# Designing against an archaeal exosome protein, one mutant at a time

A phenylalanine sits in a loop at the heart of this binding site, with greasy leucines and several acidic side chains for company. A binder here has to satisfy both oil and charge. The target is an exosome protein from a Heimdallarchaeota archaeon, possibly one domain of it, and the archaeal exosome is best known for degrading RNA. The binder is a small designed protein, a minibinder.

Target sequence: MIKLSKISFSTISYVTEDVNLVIESVKQCIPEQFRDSKFNLQKMQSQFGDKLVLISNEFKNKNAISIIEYLALKMSDKDKRFLGNKLKERLDMEDRIFHLRFNKFLPLSNQIALGEGSDVIKVEIKYQVFTSDQNTFENVRNCLVKEGIILE

Starting binder: MARVKKDENDEVVVYLMPLAKPGQYLFEVNGKLNPISADSDEDAVQKVKDIIAEVLKDEFPGKKAYAIPEPIFDEKLGIERIKIIIKFE

Predicted complex (target, then binder):
Amino acid sequence: MIKLSKISFSTISYVTEDVNLVIESVKQCIPEQFRDSKFNLQKMQSQFGDKLVLISNEFKNKNAISIIEYLALKMSDKDKRFLGNKLKERLDMEDRIFHLRFNKFLPLSNQIALGEGSDVIKVEIKYQVFTSDQNTFENVRNCLVKEGIILE
Amino acid sequence: MARVKKDENDEVVVYLMPLAKPGQYLFEVNGKLNPISADSDEDAVQKVKDIIAEVLKDEFPGKKAYAIPEPIFDEKLGIERIKIIIKFE
């Protein structure tokens, strides 16, 4: 039995960006009832000395499931099939994490879509197994299909 | 690759467009989209100029940034944008 136990979000706000709008974009990736949650903001510098803000949040157990269901309703079938086709590359069976990347700014326009490059919202979905022999690619794939986050 | 980069003429070309929600804009520089808040198109242009000037302040010591906005219609995207040429003099 596979249990989806945590979902986390992270992204970077660059010096050229309004940090409040980047946070708002991440908020649009979660249901309204969780949007008042406190985001972690960590000031950093790039290797070129530019100031950055790392924005992150995480949700566990029933709250994680609610967020995953929200994403499953908002994601296009095209993106779900892409994830299904790339599941081996996106699934870390050692750490039990499924990796997603969304376009960083389309959520401001009510659209949740897969993204590429550096301007993404990184999403990690962590799962648990009751016994280690249940941690098989097929079991995890079937769980993600049942939750509606990927399509075959 | 640097998020902001001057061209061969020591200018920066920026494309600015409003988002659907009033007061929200995106600007594109060096292929990167950047969200900002502004009270008007004119305010957005000035904010973009100030942002680019701050990022490039060490590239142009003793020089001031100027913004030359030109409204354009992007027929490929079907939207109105503001092309901004930022110069240092």

The phenylalanine is Phe105. Around it lie the target's Leu21 and Leu108, the acidic Glu17, Asp18 and Asp119, and the loop residue Thr16. The starting binder meets them mostly with its second and third strands, helped by a loop residue, Arg3, and a helix residue, Ile51.

Every structure and every verdict below is computed, the verdicts from a modelled score of the interface; nothing has been measured. Each mutant is compared with the working design, the best one so far.

## 1. R3K/L33F/P35E

Is the R3K/L33F/P35E mutant predicted to be the better binder here? No, it is predicted to be far worse, and the starting design stays in place.

In that design, the binder's Arg3 packs against Tyr14, hydrogen-bonds to Thr16 and forms salt bridges with Glu17 and Asp119. Leu33 covers Phe105, while Pro35 sits among Glu17, Leu21 and Phe105, its backbone paired with that of Asp18. The mutant has no reliable modelled pose, so its new contacts can't be read. One plausible problem is P35E, which puts a negative charge beside the target's Glu17 and Asp18, but the three mutations aren't separated.

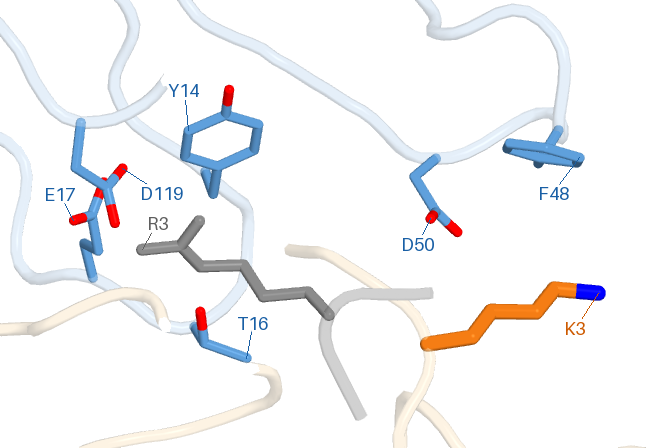
R3K, with the old side chain in gray, the new one in orange and target residues including Tyr14, Thr16, Glu17 and Asp119 in blue; the mutant is laid onto the earlier pose. Dashes in these pictures mark polar contacts in a single prediction; the text follows the consensus of the predictions, so the two can differ.

## 2. F27Y

Does F27Y help or hurt? It is predicted to help, and the mutant becomes the working design.

Position 27 is on the binder's second strand, where Phe27 packs against the target's Thr16. Tyr27 keeps that packing and adds a hydrogen bond from its side chain to the backbone of Thr16. The likely reason for the gain is that tyrosine keeps the aromatic ring and brings a hydroxyl, which gives a polar neighbor something to bond with.

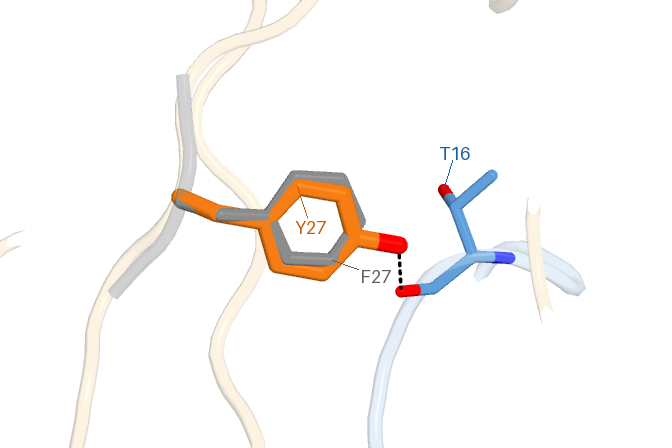
F27Y beside the target's Thr16.

## 3. K32R/L33P/P35A

Does the K32R/L33P/P35A mutant bind the target less or more avidly than the working design? More avidly, according to the prediction, so all three mutations are carried forward.

They sit close together on the binder's third strand. Lys32 hydrogen-bonds to Ser118; Arg32 keeps that bond and adds a salt bridge with Asp119. Pro33 still packs on Phe105, as Leu33 did, and also touches Asp119. Ala35 keeps the backbone pairing with Asp18 and the packing on Leu21 and Phe105, but gives up Glu17. Elsewhere, Arg3 loses its salt bridge with Glu17 and Asn34 its packing there. The new charge pairing at Asp119 may outweigh those losses, though the mutant can't say which mutation matters most.

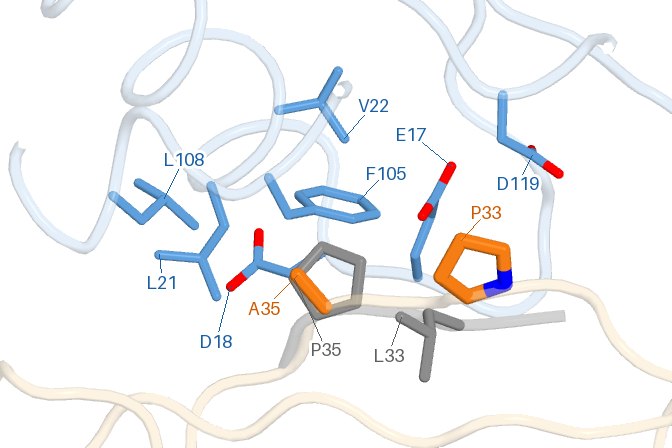
P35A and L33P near the target's Asp18, Leu21, Phe105 and Asp119.

## 4. V4Q/L26I/Y27F

Does the V4Q/L26I/Y27F mutant weaken or strengthen the binder's association with the target? It is predicted to weaken it severely, and the working design is unchanged.

Val4, in a loop, only grazes Thr16. Leu26 packs on Phe105 from the second strand, and Tyr27 both packs on Thr16 and bonds to its backbone. No dependable pose emerges for the mutant. Y27F removes the hydroxyl that makes the bond to Thr16, which probably contributes, but the shares of V4Q and L26I remain unknown.

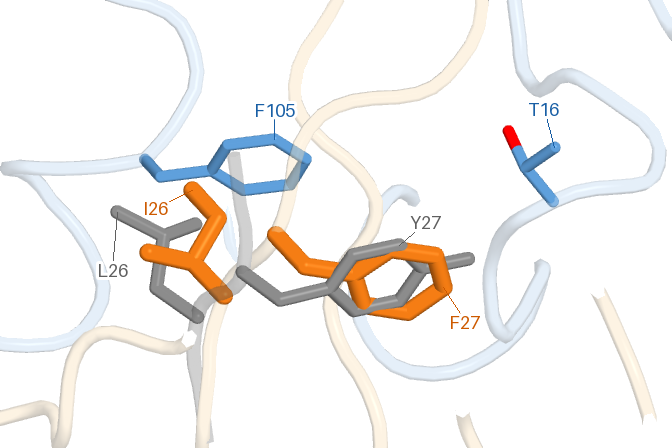
L26I and Y27F near the target's Thr16 and Phe105, with the mutant laid onto the earlier pose.

## 5. I84L

Is binding to the target diminished in the I84L mutant? No, it is predicted to be undiminished, though not improved either, so the working design keeps Ile84.

This residue lies on the binder's fifth strand and has no steady contact with the target, before or after the mutation. Isoleucine and leucine are also alike in size and greasiness. A swap between them, away from the interface, would be expected to change little.

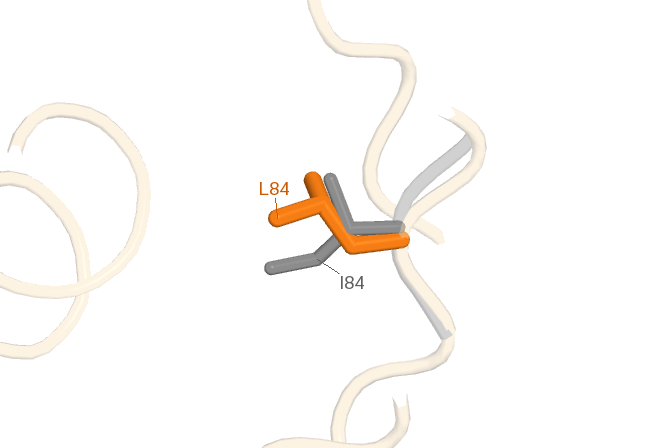
I84L on the binder's fifth strand, with no target residue close enough to be drawn.

## 6. S37N

Does S37N affect how the binder binds the target? It doesn't appear to: the two are predicted to be about level, and Ser37 stays.

Ser37, on the third strand, hydrogen-bonds to the target's Asp18. Asn37 also bonds to Asp18, now with its backbone involved as well, and it reaches Asn20 and packs on Leu21. Its neighbor Ile36 gains packing on Asp18. Both side chains are polar and can serve Asp18, which fits the similar result. Why the additional contacts bring no predicted gain isn't clear from the model.

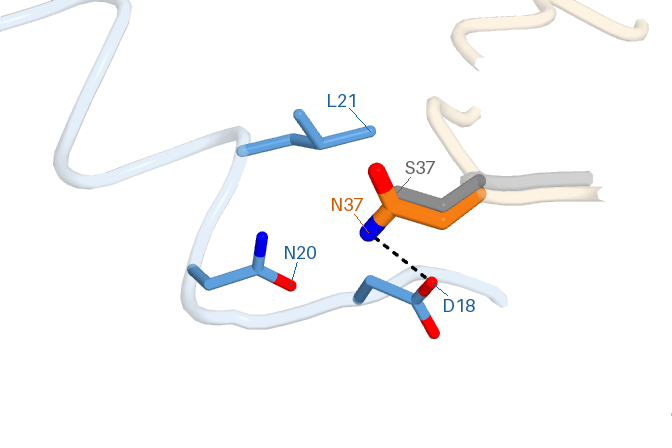
S37N near the target's Asp18, Asn20 and Leu21.

## 7. A35Q

Is the A35Q mutant predicted to be the better binder here? No, it is predicted to be far worse, and Ala35 remains.

Ala35 is a small residue in a greasy spot, packing on the target's Leu21 and Phe105 while its backbone pairs with Asp18. With glutamine there, the model settles on no trustworthy pose. The likely trouble is that glutamine is both bulkier and more polar than alanine, a poor match for a leucine and a phenylalanine. This time the mutation stands alone, so the drop belongs to it.

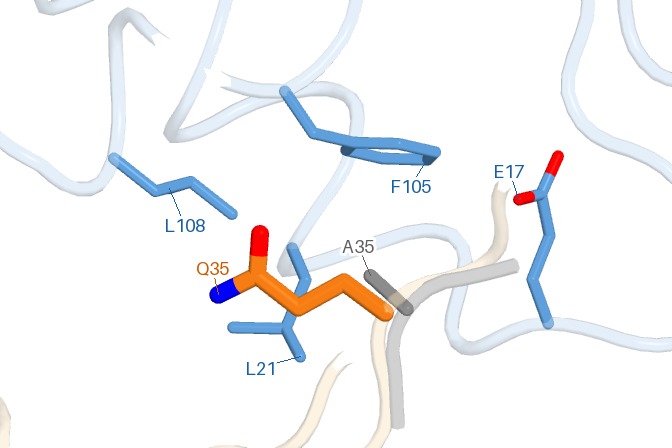
A35Q near the target's Glu17, Leu21, Phe105 and Leu108, with the mutant laid onto the earlier pose.

## 8. N34Q

Does N34Q help or hurt? It is predicted to hurt badly, so the working design holds on to Asn34.

Asn34 packs on Thr16 and hydrogen-bonds to it. Gln34 keeps the bond and touches Tyr14 and Glu17 instead. The binder's first residues rearrange: Met1 gains a backbone hydrogen bond to Thr16 and Ala2 packs on Asp50, but Arg3 loses both its packing on Tyr14 and its bond to Thr16. Glutamine is one carbon longer than asparagine, and that extra length may be what disturbs Arg3's place.

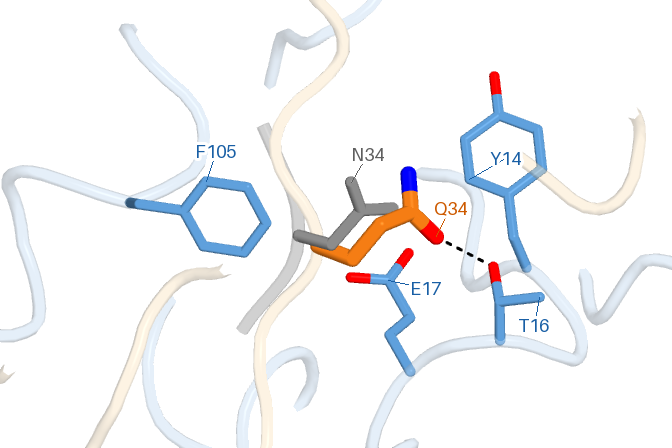
N34Q near the target's Tyr14, Thr16, Glu17 and Phe105.

## 9. V55D

Does the V55D mutant bind the target less or more avidly than the working design? Far less avidly, by the prediction, and Val55 is kept.

Val55 is on the binder's first helix, at the margin of the interface, making only light contact with Val15 and Thr16. The mutant yields no pose worth trusting. Aspartate replaces a greasy side chain with a charged one, which is likely to be unwelcome beside the target's Val15. Even a residue with so slight a contact can matter to the prediction.

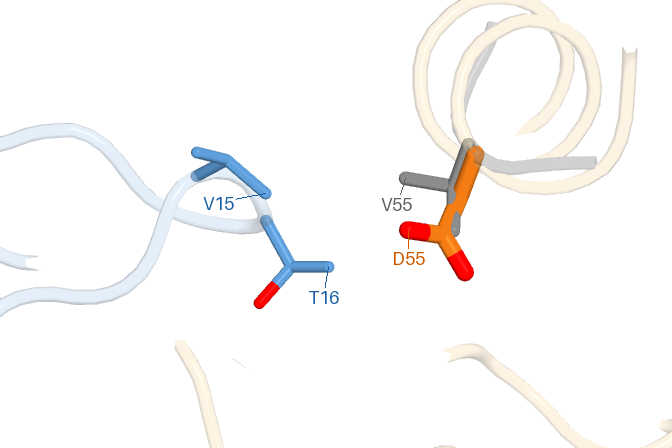
V55D near the target's Val15 and Thr16, with the mutant laid onto the earlier pose.

## 10. Q24L

Does the Q24L mutant weaken or strengthen the binder's association with the target? It is predicted to weaken it greatly, and Gln24 stays in the working design.

Gln24, on the second strand, packs on the target's Leu21, and so does Leu24. The changes appear elsewhere: Arg32 loses its salt bridge with Asp119, and Ser37 its hydrogen bond to Asp18. Losing those polar links fits the poorer prediction, but the contacts don't show why a mutation at position 24 should cost them.

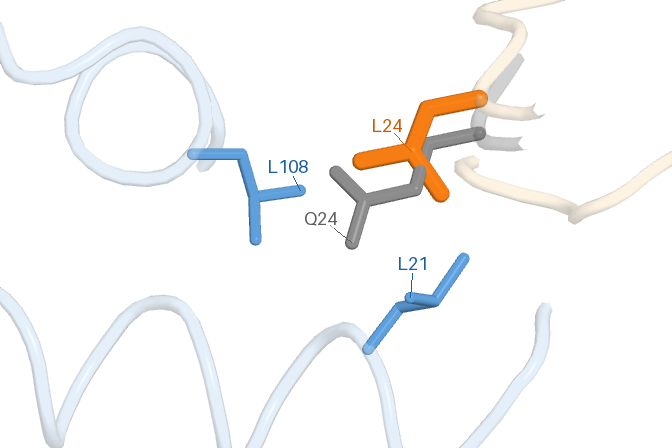
Q24L near the target's Leu21 and Leu108.

## 11. L26Y

Is binding to the target diminished in the L26Y mutant? No, it is predicted to hold about level, and the working design keeps Leu26.

Leu26 packs on Phe105 from the second strand, and Tyr26 does the same. Both a greasy side chain and an aromatic one can lie against a phenylalanine, which probably explains why the exchange makes so little difference.

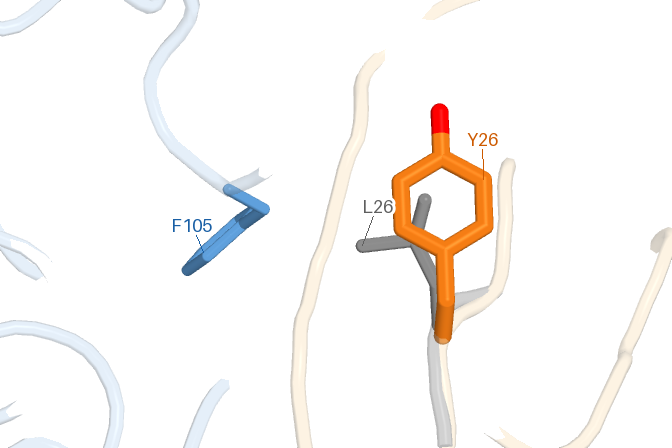
L26Y beside the target's Phe105.

## 12. I36E

Does I36E affect how the binder binds the target? It seems to: binding is predicted to weaken drastically, so Ile36 is retained.

Ile36, on the third strand, lightly touches Thr16, Glu17, Asp18 and Leu21. Glu36 has no steady contact with the target, and the whole modelled pose shifts. The new side chain is negative and the target's Glu17 and Asp18 are too, so repulsion is a likely cause.

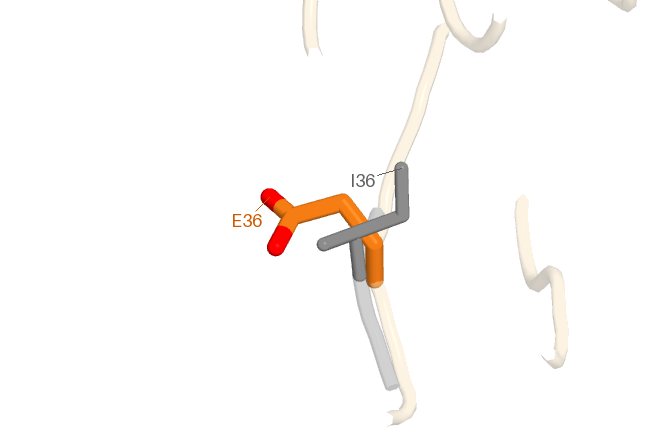
I36E, with the old binder laid onto the new pose and no target residue close enough to be drawn.

## 13. M1L/R3I/A35V

Is the M1L/R3I/A35V mutant predicted to be the better binder here? No, it is predicted to be far worse, and none of its mutations is adopted.

Met1 only brushes Phe48. Arg3 packs on Tyr14, hydrogen-bonds to Thr16 and pairs with Asp119, despite having the target's positive Lys104 nearby. Ala35 fills its small place by Leu21 and Phe105. The mutant gives no reliable pose. R3I takes away the positive charge that answers Asp119, a likely cost, but A35V and M1L may share the blame.

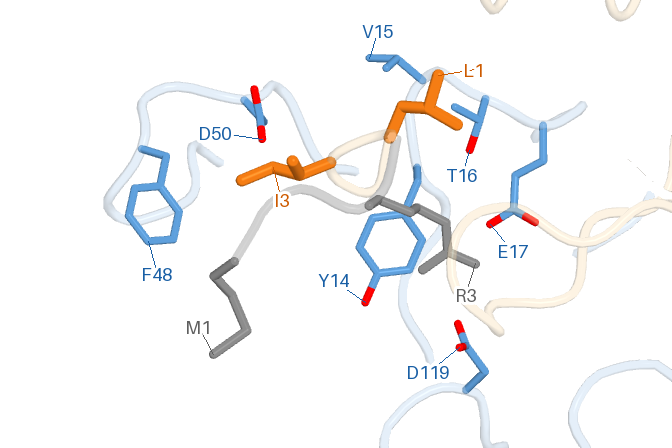
R3I and M1L near the target's Tyr14, Thr16, Phe48 and Asp119, with the mutant laid onto the earlier pose.

## 14. L19V/S37G/I51G

Does L19V/S37G/I51G help or hurt? It is predicted to hurt severely, and the working design stands.

Leu19, in a loop, packs on the target's Leu108; Val19 has no steady contact. Ser37 gives up its hydrogen bond to Asp18, since glycine has no side chain to make it. Ile51, on the first helix, packs on Thr16, and Gly51 does not. Arg3 also loses its bond to Thr16. Asn34 and Ile36 gain packing on Glu17, and Val55 on Val15. All three replacements are smaller, and the lost reach probably outweighs those gains, though no single mutation can be singled out.

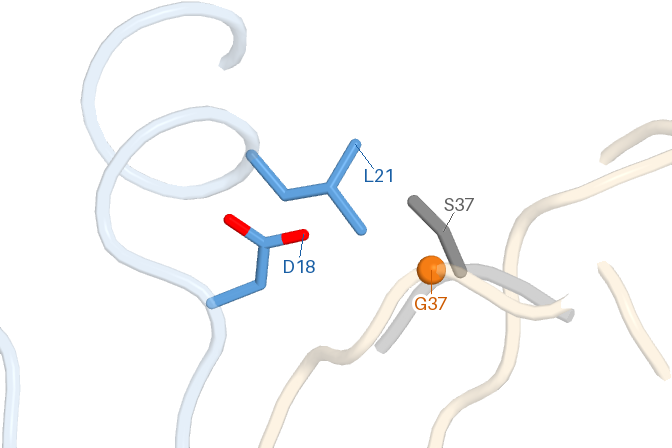
S37G near the target's Asp18 and Leu21.

## 15. Q24I/A35L/S37P

Does the Q24I/A35L/S37P mutant bind the target less or more avidly than the working design? Less avidly, the model predicts, so the working design is left as it is.

Ile24 still packs on Leu21. Leu35 keeps Ala35's contacts and adds Leu108, along with a backbone hydrogen bond to Glu17. Pro37 packs on Asp18 and Leu21 but loses serine's hydrogen bond to Asp18, because proline's side chain has no polar group. That loss may count, yet the richer packing at position 35 makes the result hard to explain from contacts alone.

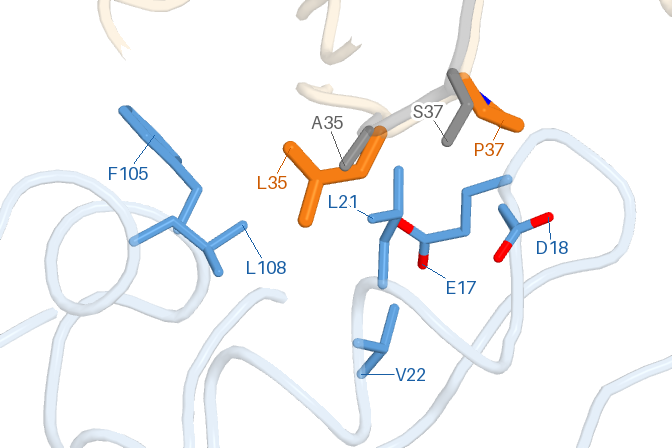
A35L and S37P near the target's Glu17, Asp18, Leu21, Phe105 and Leu108.

## The final design

The best design overall is the one reached with K32R/L33P/P35A on top of F27Y. It is predicted to bind far better than the starting binder, and its modelled interface is a confident one.

Final binder: MARVKKDENDEVVVYLMPLAKPGQYLYEVNGRPNAISADSDEDAVQKVKDIIAEVLKDEFPGKKAYAIPEPIFDEKLGIERIKIIIKFE

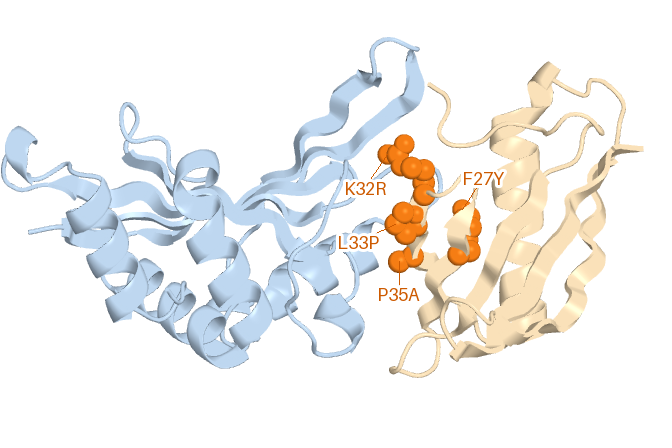
The whole final complex, with the target in pale blue, the binder in pale orange and the side chains that differ from the start as orange spheres.

## What this target wants from a binder

The predictions favor a binder whose second and third strands carry most of the interface. At position 27 they favor tyrosine, whose ring packs on Thr16 and whose hydroxyl bonds to its backbone. At 26, leucine and tyrosine serve Phe105 about equally well.

Near Asp119, positive charge looks valuable. Arg32 arrives in a successful group, and both mutants that replace Arg3 fare far worse, though always alongside other mutations. Pro33, from the same group as Arg32, suits Phe105.

Position 35 seems to want a small side chain: alanine does well, glutamine alone is very costly, and glutamate, valine and leucine all appear in losing groups. Position 34 favors asparagine over the longer glutamine. Position 37 favors a polar side chain for Asp18, with serine and asparagine about level; glycine and proline appear only in losing groups. Position 24 favors glutamine over leucine, for reasons the contacts leave open.

At the edges, Leu19 and Ile51 are probably worth keeping for their greasy reach, although they were only changed together. Above all, the predictions advise against negative charge at positions 36 and 55, one facing the target's own acids and the other beside Val15.